Engineer: The target is a DUF2849 domain-containing protein from Alphaproteobacteria, possibly just one domain of it: MSTPLNMISANDLRTGLNVYFSQEGEATTWHTDAAKASVYAEDTVEAAFALAKKDMDQNVVVDCVIVPVDENHTPLTTREKIRAGGPSTAYGAQ

The starting design is a 70-residue minibinder: MSLEEYMYLISFLRKIKRLLKKNPKLNKEQKREVKDFLRRIYRMASMEDSKESYELRRLAREVMKILDAN

The two are predicted to dock like this:
Amino acid sequence: MSTPLNMISANDLRTGLNVYFSQEGEATTWHTDAAKASVYAEDTVEAAFALAKKDMDQNVVVDCVIVPVDENHTPLTTREKIRAGGPSTAYGAQ
Amino acid sequence: MSLEEYMYLISFLRKIKRLLKKNPKLNKEQKREVKDFLRRIYRMASMEDSKESYELRRLAREVMKILDAN
């Protein structure tokens, strides 16, 4: 299976929700919606990960990881599929 | 809660516990927000009587104690 695409995921410190990293120029943000996340090739993902780790160092998110994804932006490993699937909102957001 | 939700929250609380042991630089507002979260999941887990609900309750109490100590 070819897996050249990656996203960066973490948990929101306040809610525990799975969130995905996005870059818009120099601005960085985190989204629960994977469709809004930036995707990276293997040669670019490490630089993006360094930016995501700055937010982790500031305790905005925890446990930043690089997530290999398929062409539909679905995580390839069972662990990351579980992380992506729940919990969505029951405990922290609304 | 489903088994997947329990496994997710248990994993998340273990991550928080590790963070707090290494470098607990949470400010007062962040601590309050985490405590509120812990209380909510403790309350939800207390409504069930499973191995997973016991583990989640135990972890929530552990993390609360670490937060209160710091």
């Amino acid at each position: 299976m070819s897996t050249p695409l990656n996203m960066i995921s973490a948990n929101d410190l306040r809610t525990g929700l799975n969130v995905y990293f996005s870059q818009e120029g120099e601005a960085t943000t985190w989204h629960t919606d994977a469709a809004k996340a930036s995707v990276y090739a293997e040669d670019t993902v490490e630089a993006a990960f360094a930016l995501a780790k700055k937010d982790m160092d500031q305790n905005v998110v925890v446990d930043c990881v690089i997530v290999p994804v398929d062409e539909n932006h679905t995580p390839l490993t069972t662990r990351e599929k579980i992380r992506a699937g729940g919990p969505s909102t029951a405990y922290g957001a609304q | 809660m489903s088994l997947e939700e329990y496994m997710y929250l248990i994993s998340f609380l273990r991550k928080i516990k590790r963070l707090l042991k290494k470098n607990p630089k949470l400010n007062k507002e962040q601590k309050r927000e985490v405590k509120d979260f812990l209380r909510r999941i403790y309350r939800m887990a207390s409504m069930e009587d499973s191995k997973e609900s016991y583990e989640l309750r135990r972890l929530a109490r552990e993390v609360m104690k670490i937060l209160d100590a710091n």

Where do they meet?

Analyst: The site is largely loops, including target residues L13 to T15, N59 to D63 and the stretch around Y91, with N11, G16 and N18 on strands. The binder's first helix presents Y8, F12 and K15, and its second presents E33, V34 and F37. All structures and outcomes here are computed, not measured, so real binding may differ.

Engineer: Each round edits the best design so far, the parent. What does E33D do in the second helix?

Analyst: It is predicted to be helpful. Binder E33 rests against target R14, and D33 keeps that contact while adding a salt bridge. The charge is unchanged, so the shorter side chain probably places it better. Binder Q30 also gains a hydrogen bond to the backbone of target N59. D33 is carried forward.

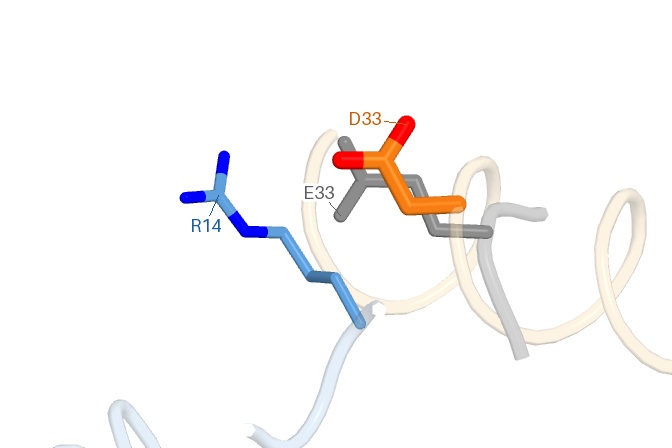
E33D beside target R14, with the old side chain gray, the new one orange and target residues blue. Here and below, any dashes link polar atoms that lie close in one sampled model; some don't hold up in repeat predictions, and the text doesn't count them.

Engineer: One turn along that helix, what about F37N?

Analyst: It outperforms the parent by a wide margin in silico. The phenylalanine lies against target T15 and Y91. Asparagine still touches both and also hydrogen bonds to the backbone of target R14 and T15. This loop apparently offers polar backbone groups that an amide can satisfy and a phenyl ring cannot. The parent now carries E33D+F37N.

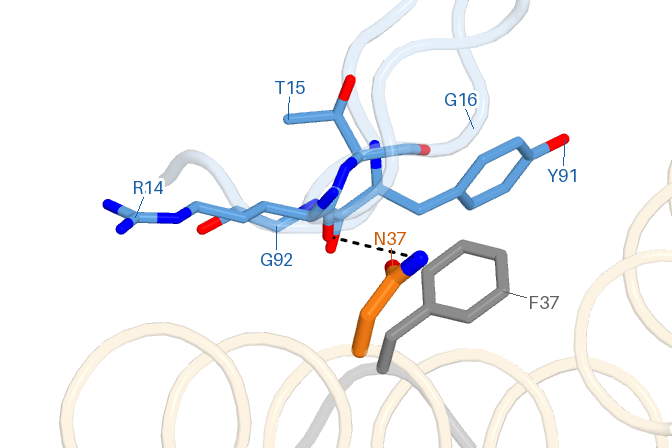
F37N with target R14, T15 and Y91.

Engineer: How does F12K fare in the first helix?

Analyst: It is far less likely to bind, by the model. Binder F12 sits against target N11 and G16, whereas the lysine variant cannot be placed reliably, leaving no new contacts to interpret. Putting a charge where a nonpolar ring was sheltered is a plausible cost.

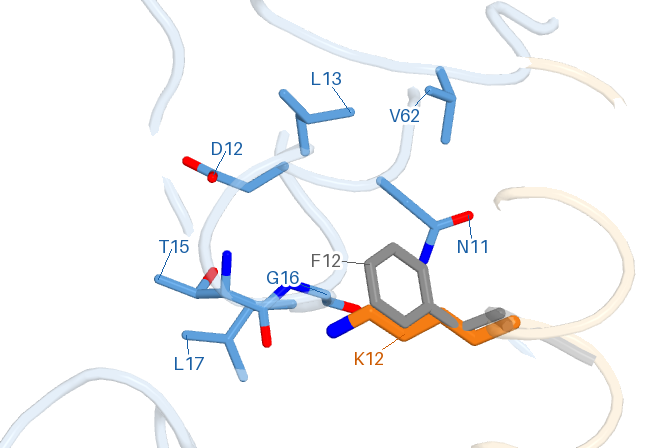
F12K laid onto the parent's pose, near target N11, L13 and G16.

Engineer: And K25Q+Q30T, in the binder's connecting loop and second helix?

Analyst: The pair is predicted to be very harmful. Binder K25 only grazes target N59, while Q25 bonds to it through its own backbone. Binder Q30 contacts target L13 and N59 and hydrogen bonds to the backbone of Q58 and N59, but T30 merely leans on target R14. Those lost bonds may matter, though this round cannot separate the edits.

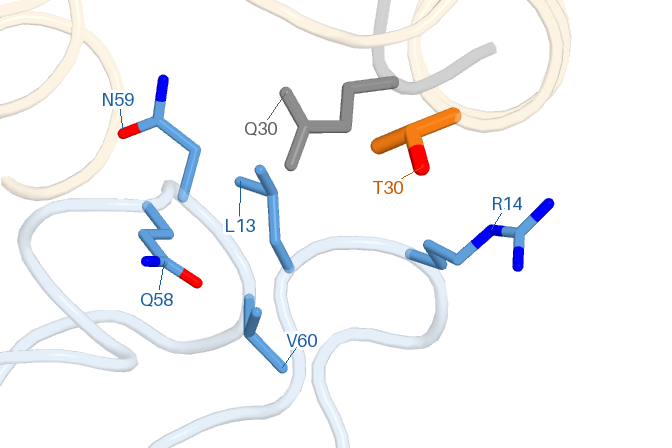
Q30T with target L13, R14, Q58 and N59.

Engineer: What happens with V34L?

Analyst: It is predicted to be harmless, with no clear benefit. Either side chain reaches from the second helix to target L13, so the extra carbon seems to be tolerated in this hydrophobic contact. The parent keeps V34.

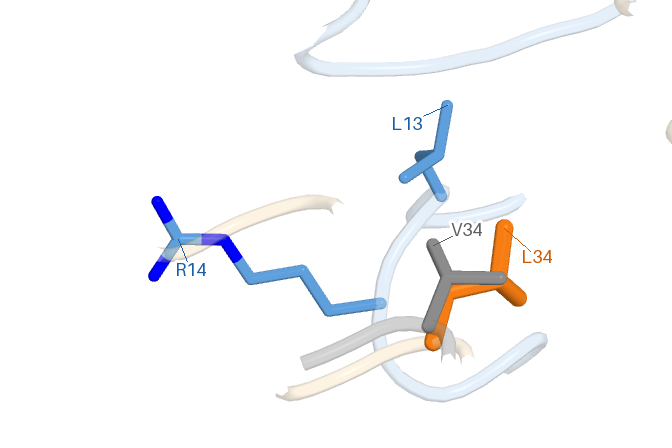
V34L beside target L13 and R14.

Engineer: What does N37D do?

Analyst: It underperforms severely in silico. Binder N37 bonds to the backbone of target R14 and T15, while the aspartate variant has no dependable placement. Aspartate is similar in size, but its charged side chain cannot donate hydrogen bonds. That suggests this stretch of backbone wants a donor.

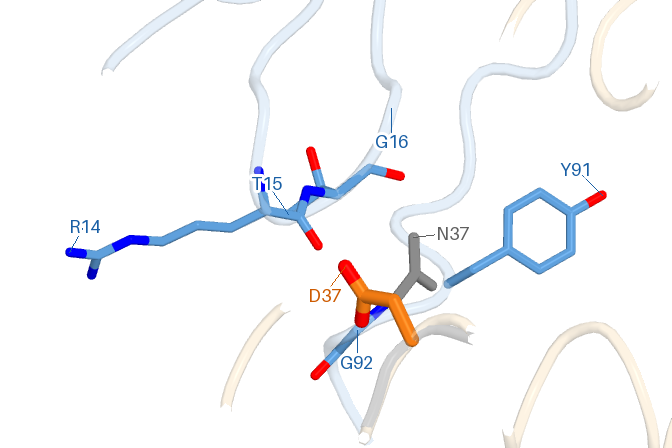
N37D laid onto the parent's pose, near target R14, T15 and Y91.

Engineer: How does Q30R compare with the parent?

Analyst: It is less likely to bind, by the model. Arginine still reaches the target backbone, bonding to N59 and V60 where glutamine bonds to Q58 and N59. However, it brings a positive charge close to target R14, which probably repels it. Binder K15 also loses its hydrogen bond to target N11. Q30 stays.

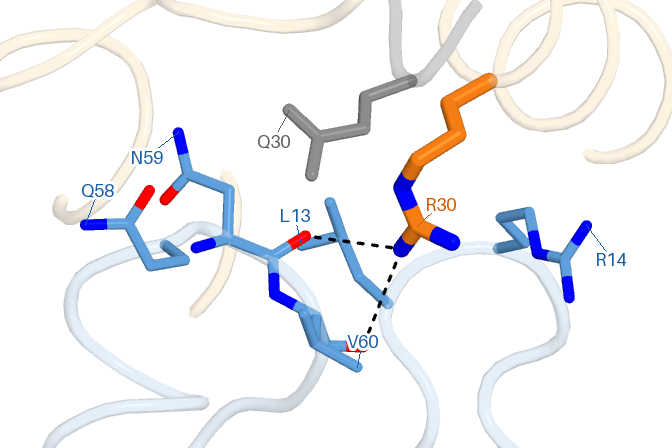
Q30R with target R14, Q58, N59 and V60.

Engineer: Back on the first helix, what about F12Y+K15A?

Analyst: Together they are predicted to be strongly harmful. Tyrosine retains the ring's contacts with target N11 and G16 and adds a hydrogen bond to the L13 backbone. Alanine still touches target V62 and D63, but lacks lysine's hydrogen bond to N11 and salt bridge with D63. Binder R18 picks up a bridge to D63 without rescuing the design. Either edit, or both, could be responsible.

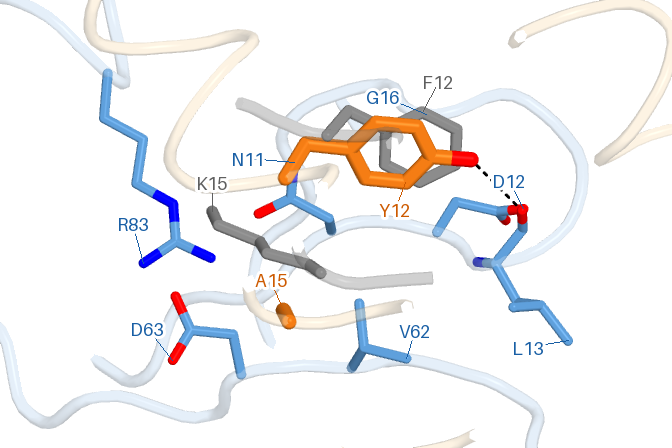
F12Y+K15A with target N11, L13, G16, V62 and D63.

Engineer: What does M1R do at the binder's N-terminus?

Analyst: The design is about as likely to bind as before, by the model. Methionine has no consistent partner in the parent, and arginine only brushes target Q94. The position appears too peripheral to matter much, and the edit is not kept.

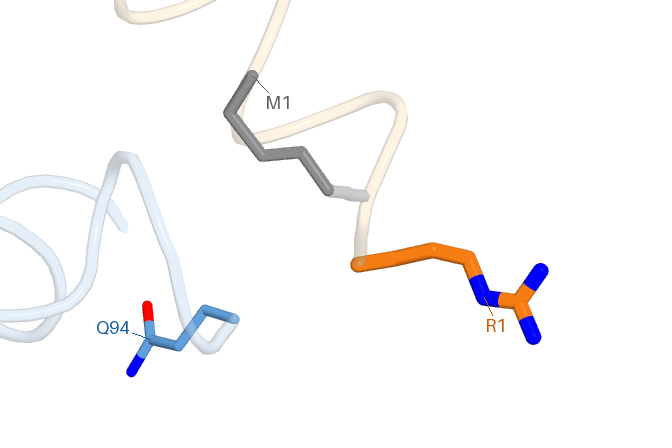
M1R near target Q94, with the old binder laid onto the new pose.

Engineer: And L26V, in the connecting loop?

Analyst: In silico, it greatly underperforms. Both residues touch target N59, so the local contact does not explain the drop. Farther away, binder Y8, K15 and N37 lose hydrogen bonds to target N18, N11 and T15, respectively. The shorter, beta-branched valine may alter how both helices sit.

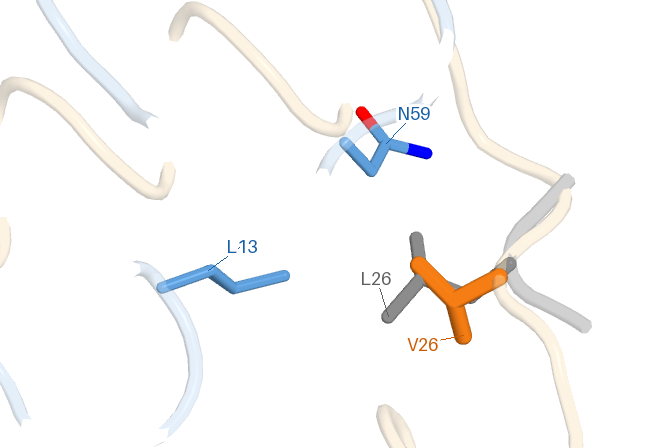
L26V beside target L13 and N59.

Engineer: What is the outcome for F12L?

Analyst: It is predicted to be harmful. Leucine keeps the contact with target N11 but exchanges G16 for Y91, and the binder shifts on the target. Binder Y8 and K15 lose their hydrogen bonds to target N18 and N11, respectively. Hydrophobicity alone seems insufficient to replace the flat ring.

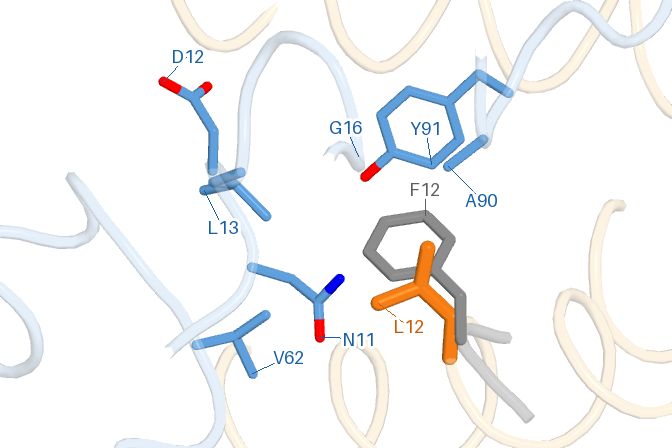
F12L with target N11, G16 and Y91.

Engineer: And F12M at the same position?

Analyst: By the model, that variant is much less likely to bind. Methionine touches target G16 and Y91 but lets go of N11, and binder N37 loses its hold on target T15. A flexible chain may fill the space between N11 and G16 less well than a rigid ring.

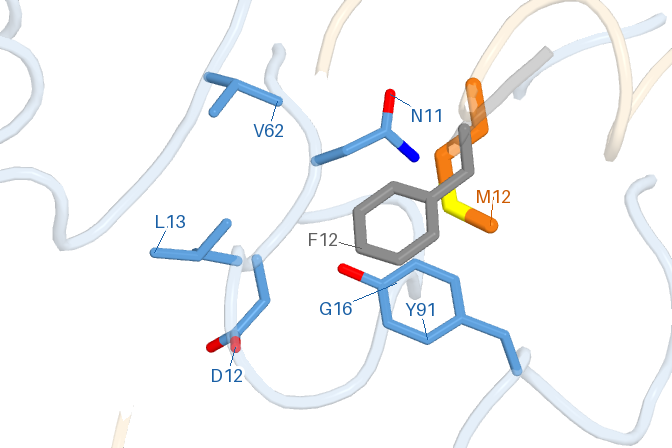
F12M with target N11, G16 and Y91.

Engineer: How does N37R fare?

Analyst: It underperforms the parent in silico. Arginine preserves the hydrogen bond to the backbone of target R14 and adds one to that of Y91, but gives up T15. Being a donor is apparently only part of the requirement, and the compact, neutral asparagine seems to match this loop better.

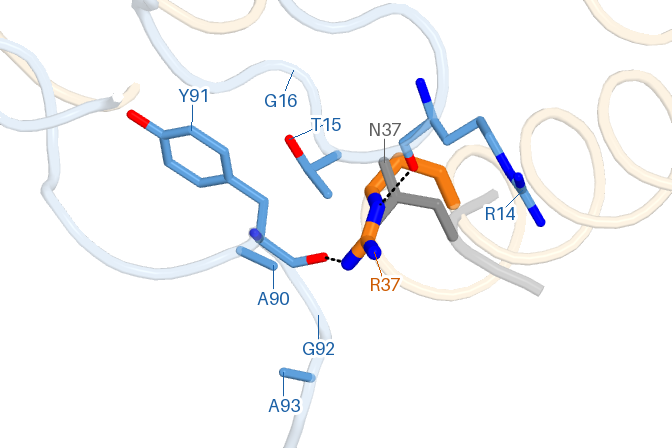
N37R with target R14, T15, Y91 and G92.

Engineer: What about Q30T on its own?

Analyst: It is predicted to be very harmful. Threonine again trades the backbone bonds at target Q58 and N59 for a contact with R14, probably because it lacks glutamine's reach. Binder N37 also loses its bond to target T15. This edit alone could account for the result of K25Q+Q30T, though the effect of K25Q by itself remains unknown.

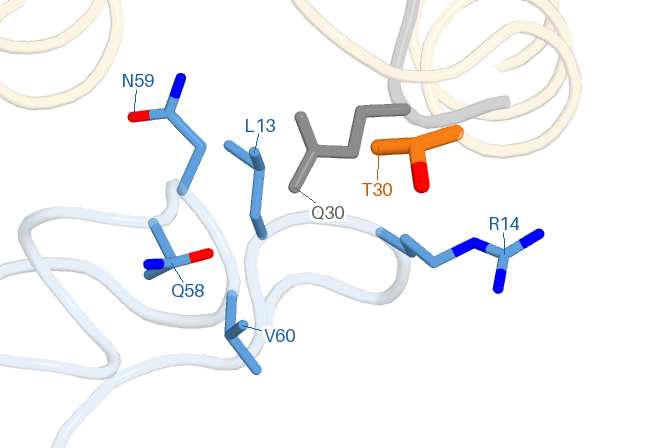
Q30T with target R14, Q58 and N59.

Engineer: What comes of F12S?

Analyst: It underperforms heavily in silico. Serine touches target G16 and hydrogen bonds to its backbone, but loses the ring's contact with N11. Hydrogen bonds from binder Y8 to target N11 and from binder N37 to target R14 also disappear. The new bond seems a poor exchange for the ring's broad surface. The parent remains E33D+F37N.

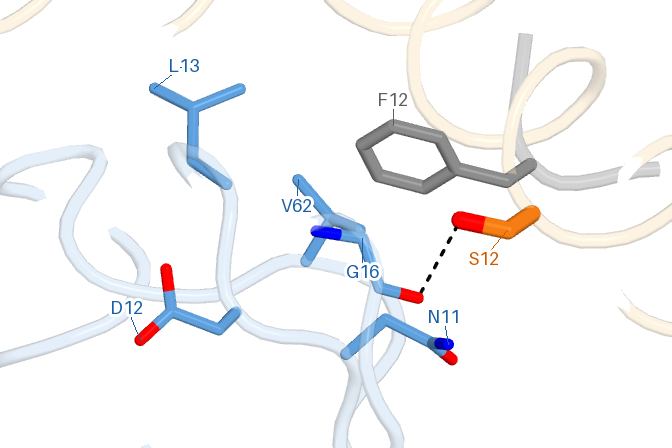
F12S with target N11, L13 and G16.

Engineer: Farther along the first helix, what does I16L+L19Q do?

Analyst: This design is more likely to bind, by the model. Binder I16 and L19 only skim the target. L16 now settles against target L13, while Q19 hydrogen bonds to target N59 and the backbone of M56 and V61, and rests on V62. Nearby, binder N23 gains bonds to target D57 and N59, and binder K25 to N59. The polar network plausibly helps, but neither edit is seen alone. Both join the parent.

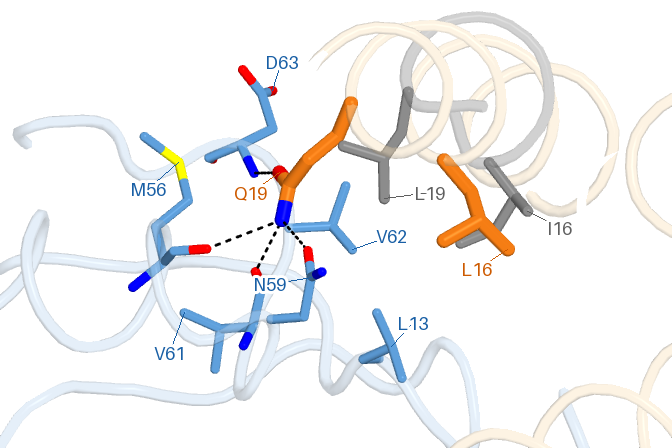
I16L+L19Q with target L13, M56, N59, V61 and V62.

Engineer: From that parent, how does F12L+Q19Y turn out?

Analyst: The combination is predicted to be highly harmful. Tyrosine keeps a hydrogen bond to target N59 and touches L13 and V62, but forfeits glutamine's backbone bonds to M56 and V61. Binder N23 loses its bonds too. Binder L12 retains target N11 and G16 and adds Y91. Since F12L already underperforms in an earlier parent, the loss cannot be assigned to Q19Y alone.

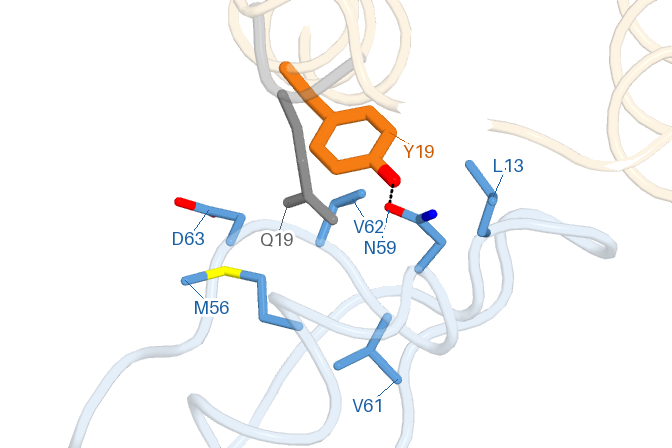
Q19Y with target L13, M56, N59, V61 and V62.

Engineer: Which design is best overall?

Analyst: The one carrying I16L+L19Q+E33D+F37N, which far outperforms the start in silico and has a confidently predicted interface. Its sequence is: MSLEEYMYLISFLRKLKRQLKKNPKLNKEQKRDVKDNLRRIYRMASMEDSKESYELRRLAREVMKILDAN

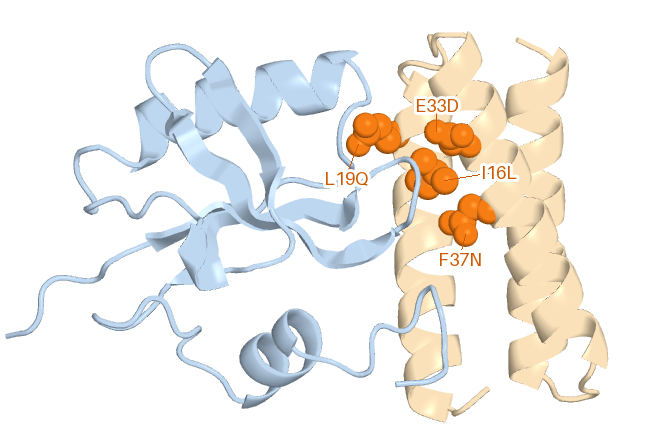
The final complex, with the target pale blue, the binder pale orange and side chains that differ from the start as orange spheres.

Engineer: So what does this target want from a binder?

Analyst: The predictions favor neutral amides that reach the backbone of its loops. Binder N37 serves target R14 and T15, binder Q30 serves Q58 and N59, and binder Q19, introduced together with L16, serves M56 and V61. They also favor phenylalanine at binder position 12, against target N11 and G16, and a short acid at 33, paired with target R14.

Around those, binder L16, L26 and V34 provide hydrophobic cover for target L13, with leucine also tolerated at 34. Binder Y8 hydrogen bonds to the target's strands, and binder K15 pairs with target D63, although neither is edited in isolation.

The predictions argue against replacing the ring at binder position 12 with a charged, small or aliphatic side chain, against shorter beta-branched residues at 26 and 30, and against arginine at 30 or either charge at 37. A new local hydrogen bond is not enough by itself: the favored side chains fit their own patch while leaving the main contacts of both helices in place.